Editing a minibinder against a bacterial PRTase-CE domain-containing protein

Target sequence: MKCLLCESISFSHICDSCQKTFLTPSIYKRKILNNIEVISFYKYRDIKNLLHTKHTDLGYYIYSIMAKNSFREFASSFEWQEKISAIPIDDKNSSGYSHTAILSRQLNSKIILAEFAKLRAKNDISYSGKNKEFRMMNPRDFIFSPTKNKEIILVDDIITTGSTLSQAITTINRHNHTPLFCLTLADASVK

Starting minibinder: SVREKIRELLEKMREDIKKHGELTDEMAEEINDFLESLTYEERELFYEFVEENGDIHRAFFGI

Folding the sequences together gives this model.
């Protein structure tokens, strides 16, 4: 096949040379709700064309390559006192997983358990007939299912204002779980 | 064996996809429960099986 970036013949959709040139991660940090840190590996502007592949047949492969250069490298050196659950933010209202699961799966390690379909965006949830406790445990933006470990890494592809991640943090806190920090591929506010 | 259990789960995932066009919530919970029972190395083996099967990886990752 041909490399997406340089068009040389390659066994990967992005050849090793282009991965080294364009996908060596950085560390961009900012804080959102409750002083929770968001760590992003790339500037949005540097990878935006690759991010847009998520709606194409290449999406899985391109996201996997980016995740292996960033999320997997992070997990390989990450140390923590307790086991942690990594969960992606799922934009879909129905079952199945989202493209963010491609990222969180690369966090799988001896101390991090990647879990799926645990945090789903609401779009057509009826609050009719639901009690006050349900509404408080499930803010309008997300439904959360308990994870194996109470300490959580949140995963998303892009942070912009931090509103999505902050709403997820609120939901997780209401279920007595502890969001430690967030990881994203890109930060749209850098530069 | 773990390999046999992985293959059995992948076949259940295929049937779910065939019947519903996607993985159901019940299937997702079964997958999470299975992964919880595995070691790190066994989870990597599960992901290799998923990633080698185009129909399953698209349903599992949503792409």
């Amino acid at each position: 096949m041909k490399c997406l970036l340089c068009e040389s013949i390659s066994f990967s959709h992005i050849c090793d040379s282009c991965q080294k040139t364009f996908l060596t991660p950085s560390i961009y940090k900012r804080k959102i709700l409750n002083n929770i840190e968001v760590i992003s590996f790339y500037k949005y502007r540097d990878i935006k064309n690759l991010l847009h592949t998520k709606h194409t047949d290449l999406g899985y492969y391109i996201y996997s390559i980016m995740a292996k250069n960033s999320f997997r490298e992070f997990a390989s050196s990450f140390e923590w006192q307790e086991k942690i659950s990594a969960i992606p933010i799922d934009d879909k209202n129905s079952s199945g997983y989202s493209h963010t699961a491609i990222l969180s799966r690369q966090l799988n390690s001896k101390i991090i358990l990647a879990e799926f379909a645990k945090l789903r965006a609401k779009n057509d949830i009826s609050y009719s007939g639901k009690n006050k406790e349900f509404r408080m445990m499930n803010p309008r933006d997300f439904i959360f299912s308990p994870t194996k470990n109470k300490e959580i890494i949140l995963v998303d592809d892009i942070i912009t204002t931090g509103s999505t991640l902050s709403q997820a943090i609120t939901t997780i806190n209401r279920h007595n779980h502890t969001p430690l920090f967030c990881l994203t591929l890109a930060d749209a506010s850098v530069k | 064996s773990v390999r046999e259990k992985i293959r059995e789960l992948l076949e259940k995932m295929r049937e779910d996809i065939k019947k519903h066009g996607e993985l159901t919530d019940e299937m997702a919970e079964e997958i999470n429960d299975f992964l919880e029972s595995l070691t790190y190395e066994e989870r990597e083996l599960f992901y290799e099986f998923v990633e080698e099967n185009g129909d399953i990886h698209r349903a599992f990752f949503g792409i």

None of these binders was made or tested, so every structure and binding effect described here is a prediction.

The first mutant changed the binder's R to N at position 43 and F to M at position 61. R43, in helix 3, had hydrogen-bonded to target N108 and the S109 backbone. F61, in helix 4, had nestled against target Y60, A101, I102 and R105. The complex was predicted to form about as readily, so the starting sequence remained the working design. N43 only grazed the target, while M61 kept A101 and I102 and reached F116. The binder shifted and gained salt bridges to target K92 and K118, which may have offset the lost bonds.

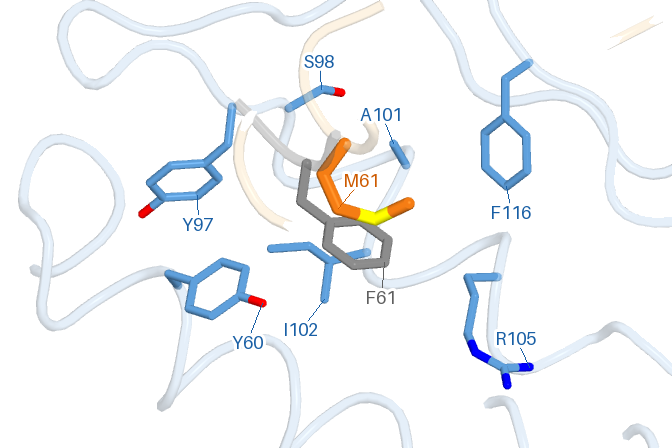
F to M at position 61, with the old side chain gray, the new one orange and target residues, including A101, I102 and F116, blue. Throughout, dashed lines are the polar contacts of just the one model drawn; the discussion ignores those that don't recur across predictions.

The next mutant changed the same contact residues, R to Y at position 43 and F to I at position 61. Its predicted hold on the target was weaker, and it was set aside. Y43 hydrogen-bonded to the target's A114 backbone instead of N108 and S109. I61 touched target Y60, Y97 and I102 but missed A101 and R105, perhaps because a short, branched side chain fills less of that site.

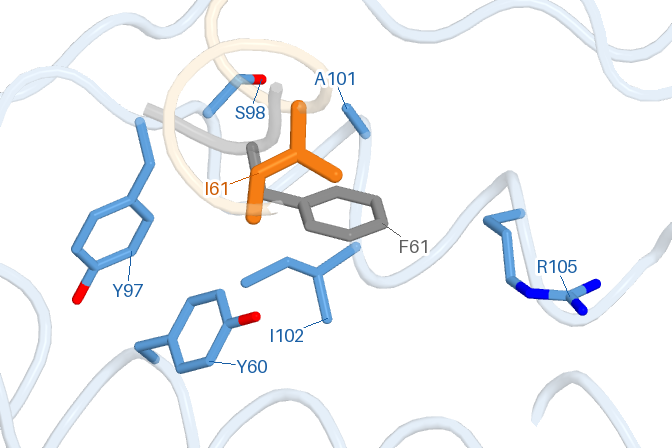
F to I at position 61, with target Y60, Y97 and I102.

E to N at position 44 was paired with F to S at position 61, again replacing the ring beside target Y60 and I102. E44, in helix 3, had formed a salt bridge with target R105 and a hydrogen bond with N108. This form was predicted to grip less tightly and was dropped. N44 merely brushed N108, S61 retained only Y60 and I102, and the binder moved. Losing the negative charge, the nonpolar bulk or both probably accounted for the decline.

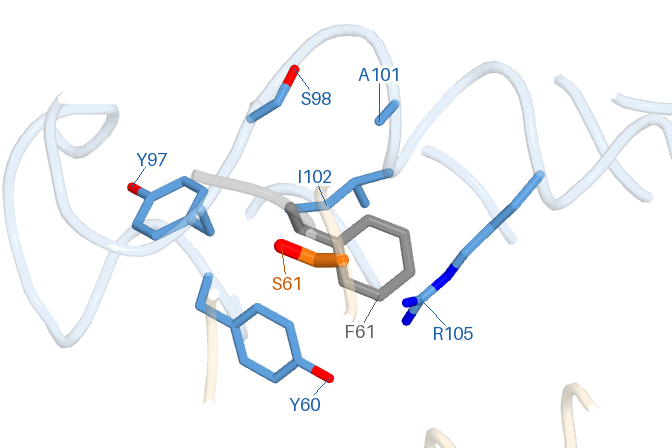
F to S at position 61, with target Y60, A101 and I102.

Then came Y to V at position 47 and H to I at position 57. Y47, in helix 3, had lain against target R105, N108 and F116, and H57, in helix 4, against target Y60. The predicted verdict was a greatly impaired binder, and neither edit was kept. V47 scarcely reached the target, I57 had no lasting contact, and the shifted binder lost its E44 salt bridge. Valine probably could not span the surface that tyrosine had covered, though the edit at 57 may have contributed.

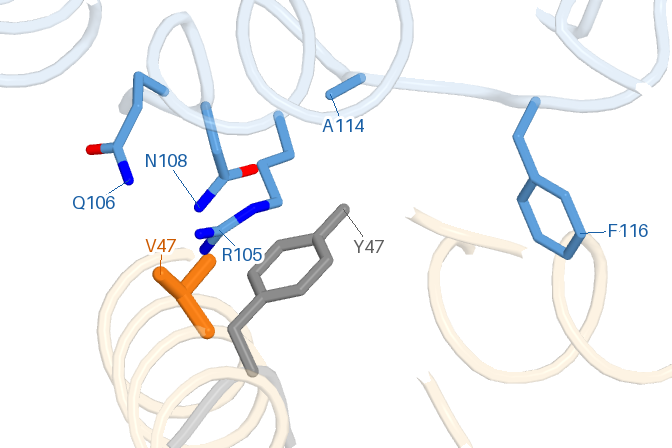
Y to V at position 47, with target R105, N108 and F116.

Helix 2 received D to E at position 25 and I to E at position 31. D25 had touched target S95 and formed a salt bridge with R120, while I31 had just grazed target Y97. The complex was predicted to form far less readily, and the working design stood. E25 kept the salt bridge, but E31 had no stable contact, and binder L35 came off target F116. A charge at the formerly hydrophobic position 31 may have disturbed the binder's own packing.

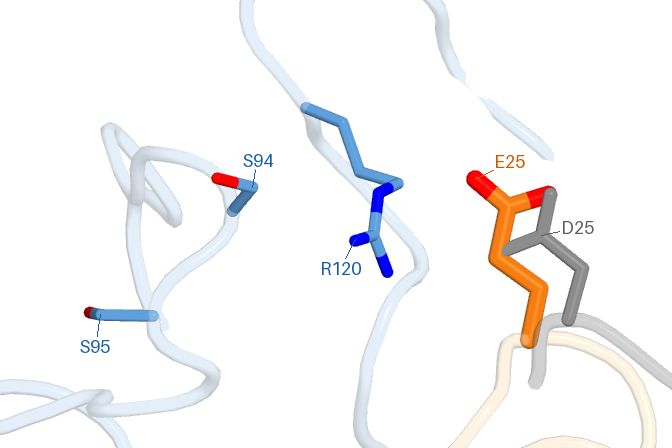
D to E at position 25, with target S95 and R120.

A to K at position 28 came with E to D at position 41. A28, in helix 2, had lightly touched target Y97 and A117, and E41, in helix 3, had brushed target K110. The predicted hold was essentially unchanged, and the edits were not adopted. K28 only skimmed A117 and D41 made no lasting contact, so little seemed to have been gained or lost.

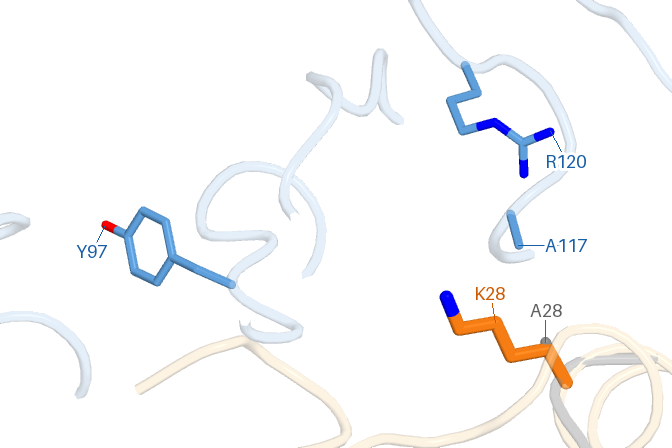
A to K at position 28, with target Y97 and A117.

Another mutant combined L to M at position 23 with R to P at position 43. The backbone of L23, in a loop, had hydrogen-bonded to target S95, and R43 had engaged target N108, S109 and L113. This form was predicted to grip far less tightly and was discarded. It could not be placed reliably on the target. Proline lacks the backbone NH that a helix needs, so distortion of helix 3 was a plausible cause.

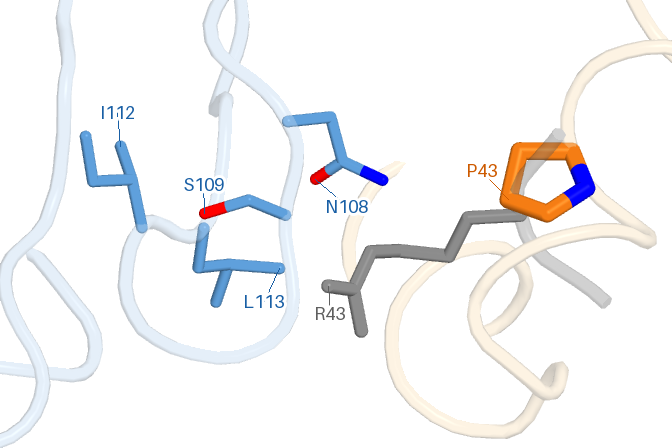
R to P at position 43, with target N108, S109 and L113.

D to E at position 33 was tried with F to Y at position 61. D33, in helix 2, had made no lasting contact, whereas F61 had sat among target Y60, A101, I102 and R105. The predicted verdict was an improved binder, and this became the working design. E33 also stayed clear of the target. Y61 kept Y60, A101, I102 and a backbone hydrogen bond with H99. Retaining the ring probably preserved the fit, but no new contact explained the gain.

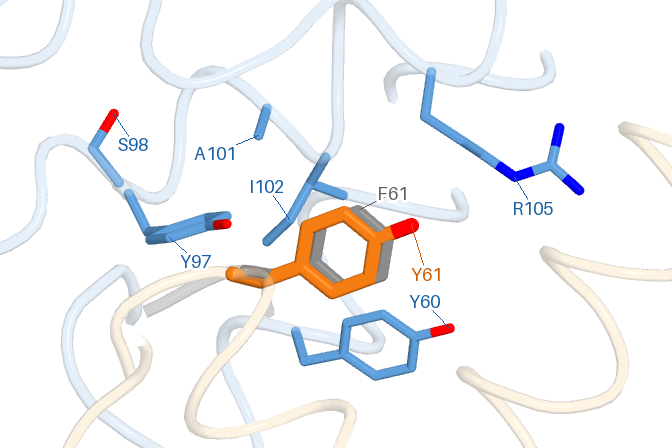
F to Y at position 61, with target Y60, A101 and I102.

That design received N to H at position 32 and F to L at position 60. N32, in helix 2, had hydrogen-bonded to the backbone of target F116, and binder F60, in helix 4, had rested against the same residue. The complex was predicted to form less readily, so both edits were dropped. H32 kept the bond and added one to target E115, and L60 still touched F116. Elsewhere, binder R58 lost a salt bridge with target D57, but the contacts offered no clear explanation.

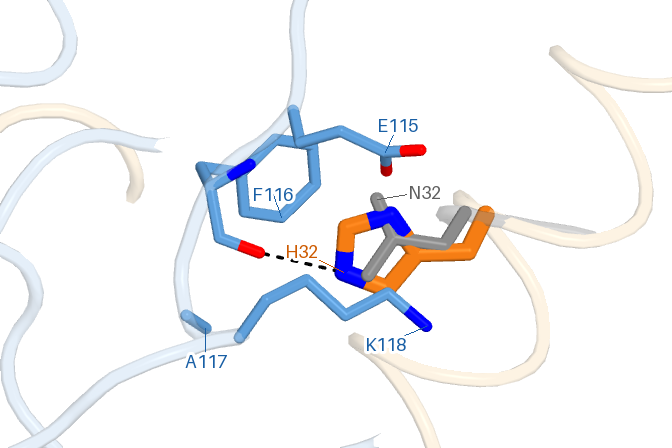
N to H at position 32, with target E115, F116 and K118.

The following mutant carried D to A at position 25 and R to L at position 58. D25 had formed a salt bridge with target R120, and R58, in helix 4, one with target D57. The predicted hold was much weaker, and the working design stayed. Neither new residue held a contact, and the binder shifted, also breaking the bridge from E44 to target R105. The loss of charge pairing was the likely cost, though the two edits could not be separated.

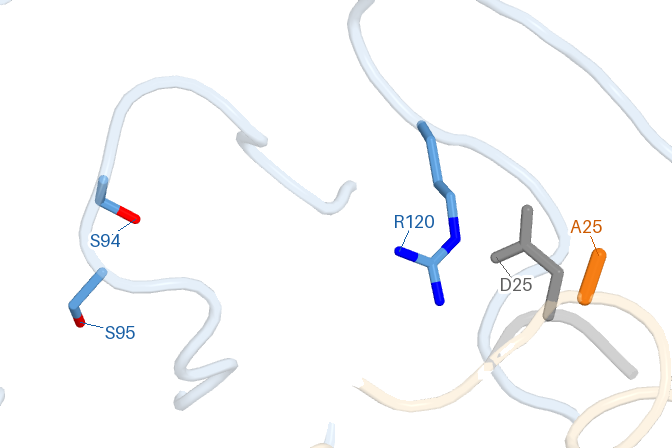
D to A at position 25, with target S95 and R120.

E to K at position 22 was combined with R to H at position 58. E22, in a loop, had no stable target partner, while R58 had paired with target D57. This form was predicted to grip more tightly and became the working design. K22 just brushed target S94 and H58 made no lasting contact, while binder N32 and I63 gained contacts. The cause was unclear, but the D57 bridge appeared dispensable, pointing to D25 as the costlier loss in the previous mutant.

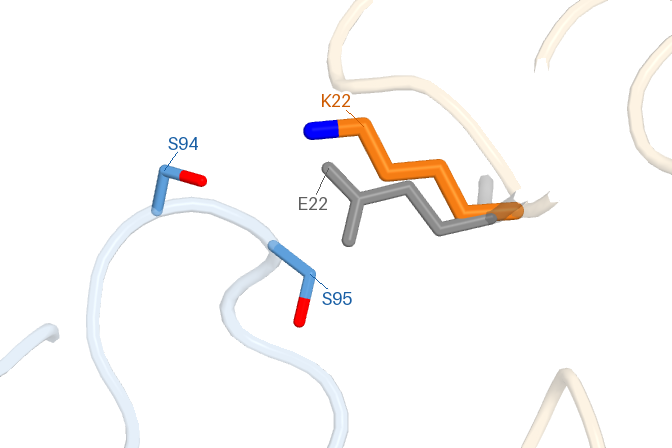
E to K at position 22, with target S94 and S95.

Next were A to G at position 28 and E to L at position 44. A28 had by now settled against target Y97, with a backbone hydrogen bond to it, and E44 still engaged target R105 and N108. The predicted verdict was a severely impaired binder, which was not kept. G28 retained only the backbone bond, and L44 hardly reached N108. Leucine cannot pair with arginine's charge and glycine tends to loosen helices, so both edits could have hurt.

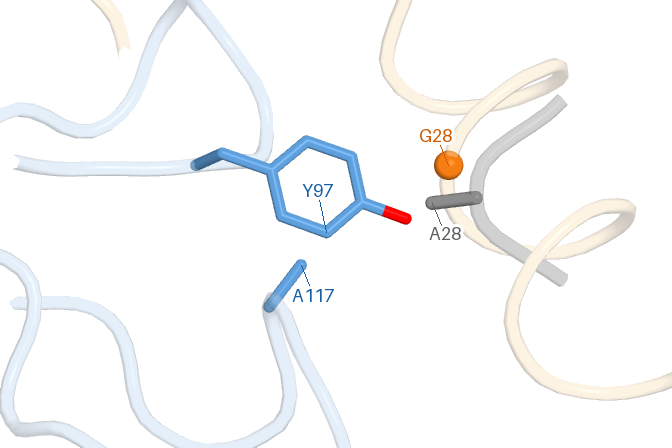
A to G at position 28, with target Y97 and A117.

E to D at position 36 accompanied E to Q at position 44. E36, in helix 2, had leaned on target K148, and E44 had bridged to target R105. The complex was predicted to form far less readily, and the mutant was set aside. D36 still touched K148, while Q44 made a hydrogen bond to R105 but lost N108. Glutamine has nearly the shape of glutamate, so this result, alongside N and L, suggested that position 44 needed its charge.

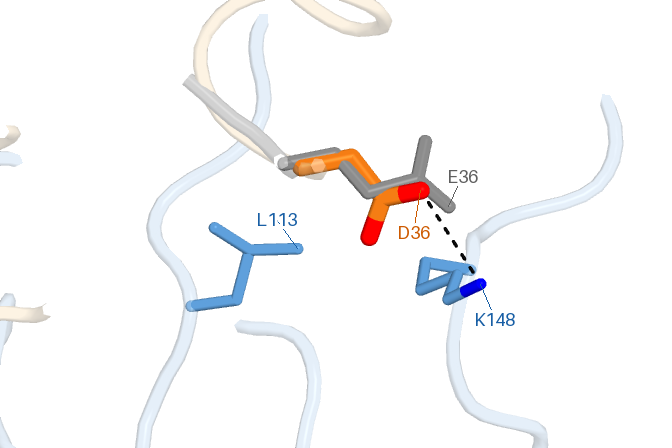
E to D at position 36, with target L113 and K148.

N to A at position 32 was paired with Y to T at position 61. N32 had touched target E115 and hydrogen-bonded to the F116 backbone, and Y61 had lain against target Y60, A101 and I102. The predicted hold was far weaker, and neither edit was retained. Both new residues made only glancing contact. Alanine's side chain cannot hydrogen-bond, and threonine, like serine and isoleucine earlier, probably lacked the reach for the site at 61.

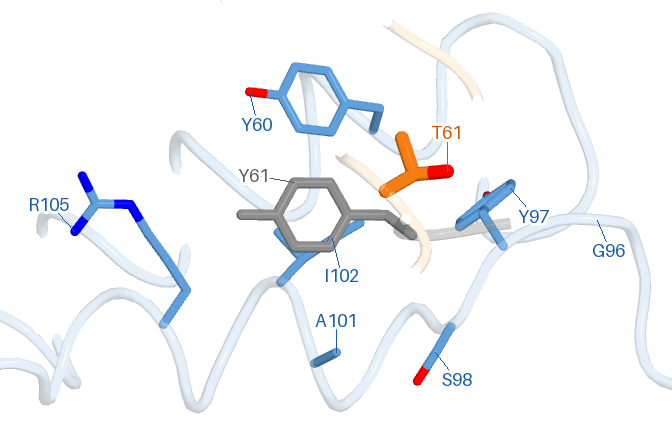
Y to T at position 61, with target Y60, Y97 and I102.

Another mutant introduced A to W at position 28 and H to L at position 57. A28 had contacted target Y97, and H57 target Y60. This form was predicted to grip more tightly and became the working design. W28 gave up Y97 and lay against target F116 and A117, plausibly burying more nonpolar surface than A, G or K had. L57 stayed on target Y60, unlike the earlier isoleucine, and binder E51 gained a hydrogen bond to that tyrosine. Either edit may have helped.

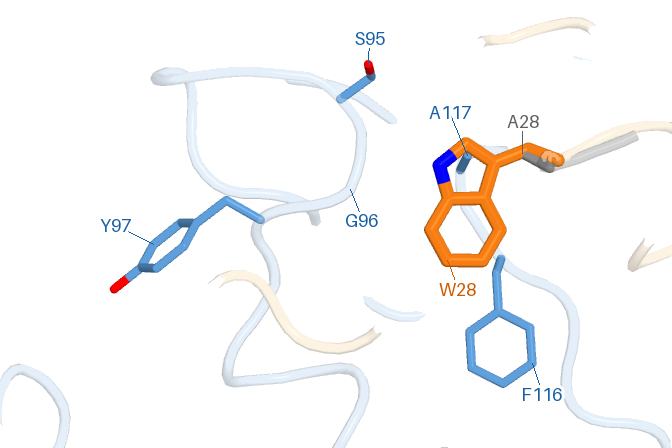
A to W at position 28, with target Y97, F116 and A117.

K to R at position 22 was then tried with L to R at position 35. K22 had no lasting contact in this design, and L35, in helix 2, had rested against target F116. The predicted verdict was an impaired binder, and the working design stood. R22 found no partner. R35 still touched F116 and hydrogen-bonded to the target's A114 backbone, but binder Y40 and E51 lost hydrogen bonds. A charge beside the F116 ring may have cost more than the new bond returned.

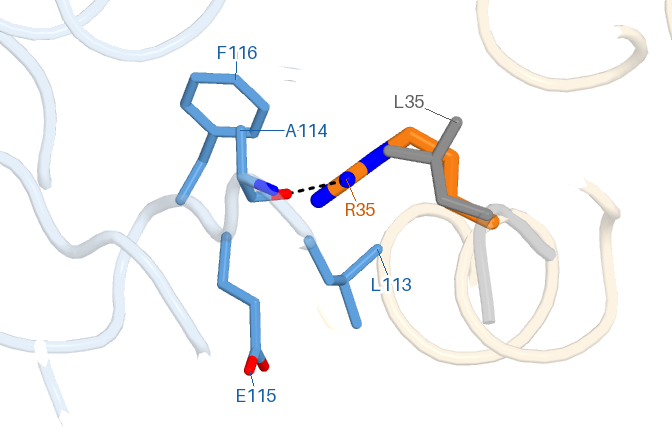
L to R at position 35, with target A114 and F116.

The best design overall carried K22, W28, E33, L57, H58 and Y61. It was predicted to bind far better than the starting sequence, with a confidently modelled interface.

Final minibinder: SVREKIRELLEKMREDIKKHGKLTDEMWEEINEFLESLTYEERELFYEFVEENGDILHAFYGI

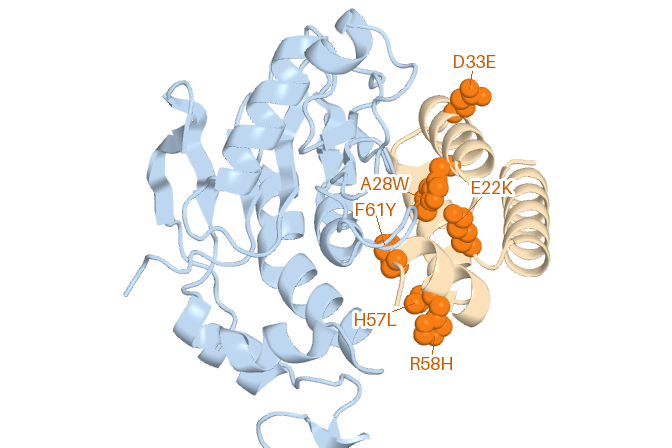
The whole final complex, with the target pale blue, the binder pale orange and side chains that differ from the start as orange spheres.

Since every edit came paired with another, the preferences at single positions remain inferences. The predictions favor covering target F116 with large nonpolar or aromatic side chains, supplied here by binder W28, L35, Y47 and F60. They also favor an aromatic ring at 61 against target Y60, A101 and I102, with leucine at 57 alongside, although methionine at 61 was tolerated in one pairing.

Around this core, the predictions favor acids facing the target's arginines: binder D25 for R120, and E44, supported by E51, for R105. Binder N32 supplies a hydrogen bond to the target's F116 backbone, while Y40 and R43 engage target N108 and S109, though R43 appeared replaceable by asparagine. Positions 22, 33, 41 and 58 need no lasting target contact. The changes to avoid, on these predictions, are neutralizing 25 or 44, putting short side chains at 47 or 61, adding charge at 31 or 35, and placing glycine at 28 or proline at 43 within the helices.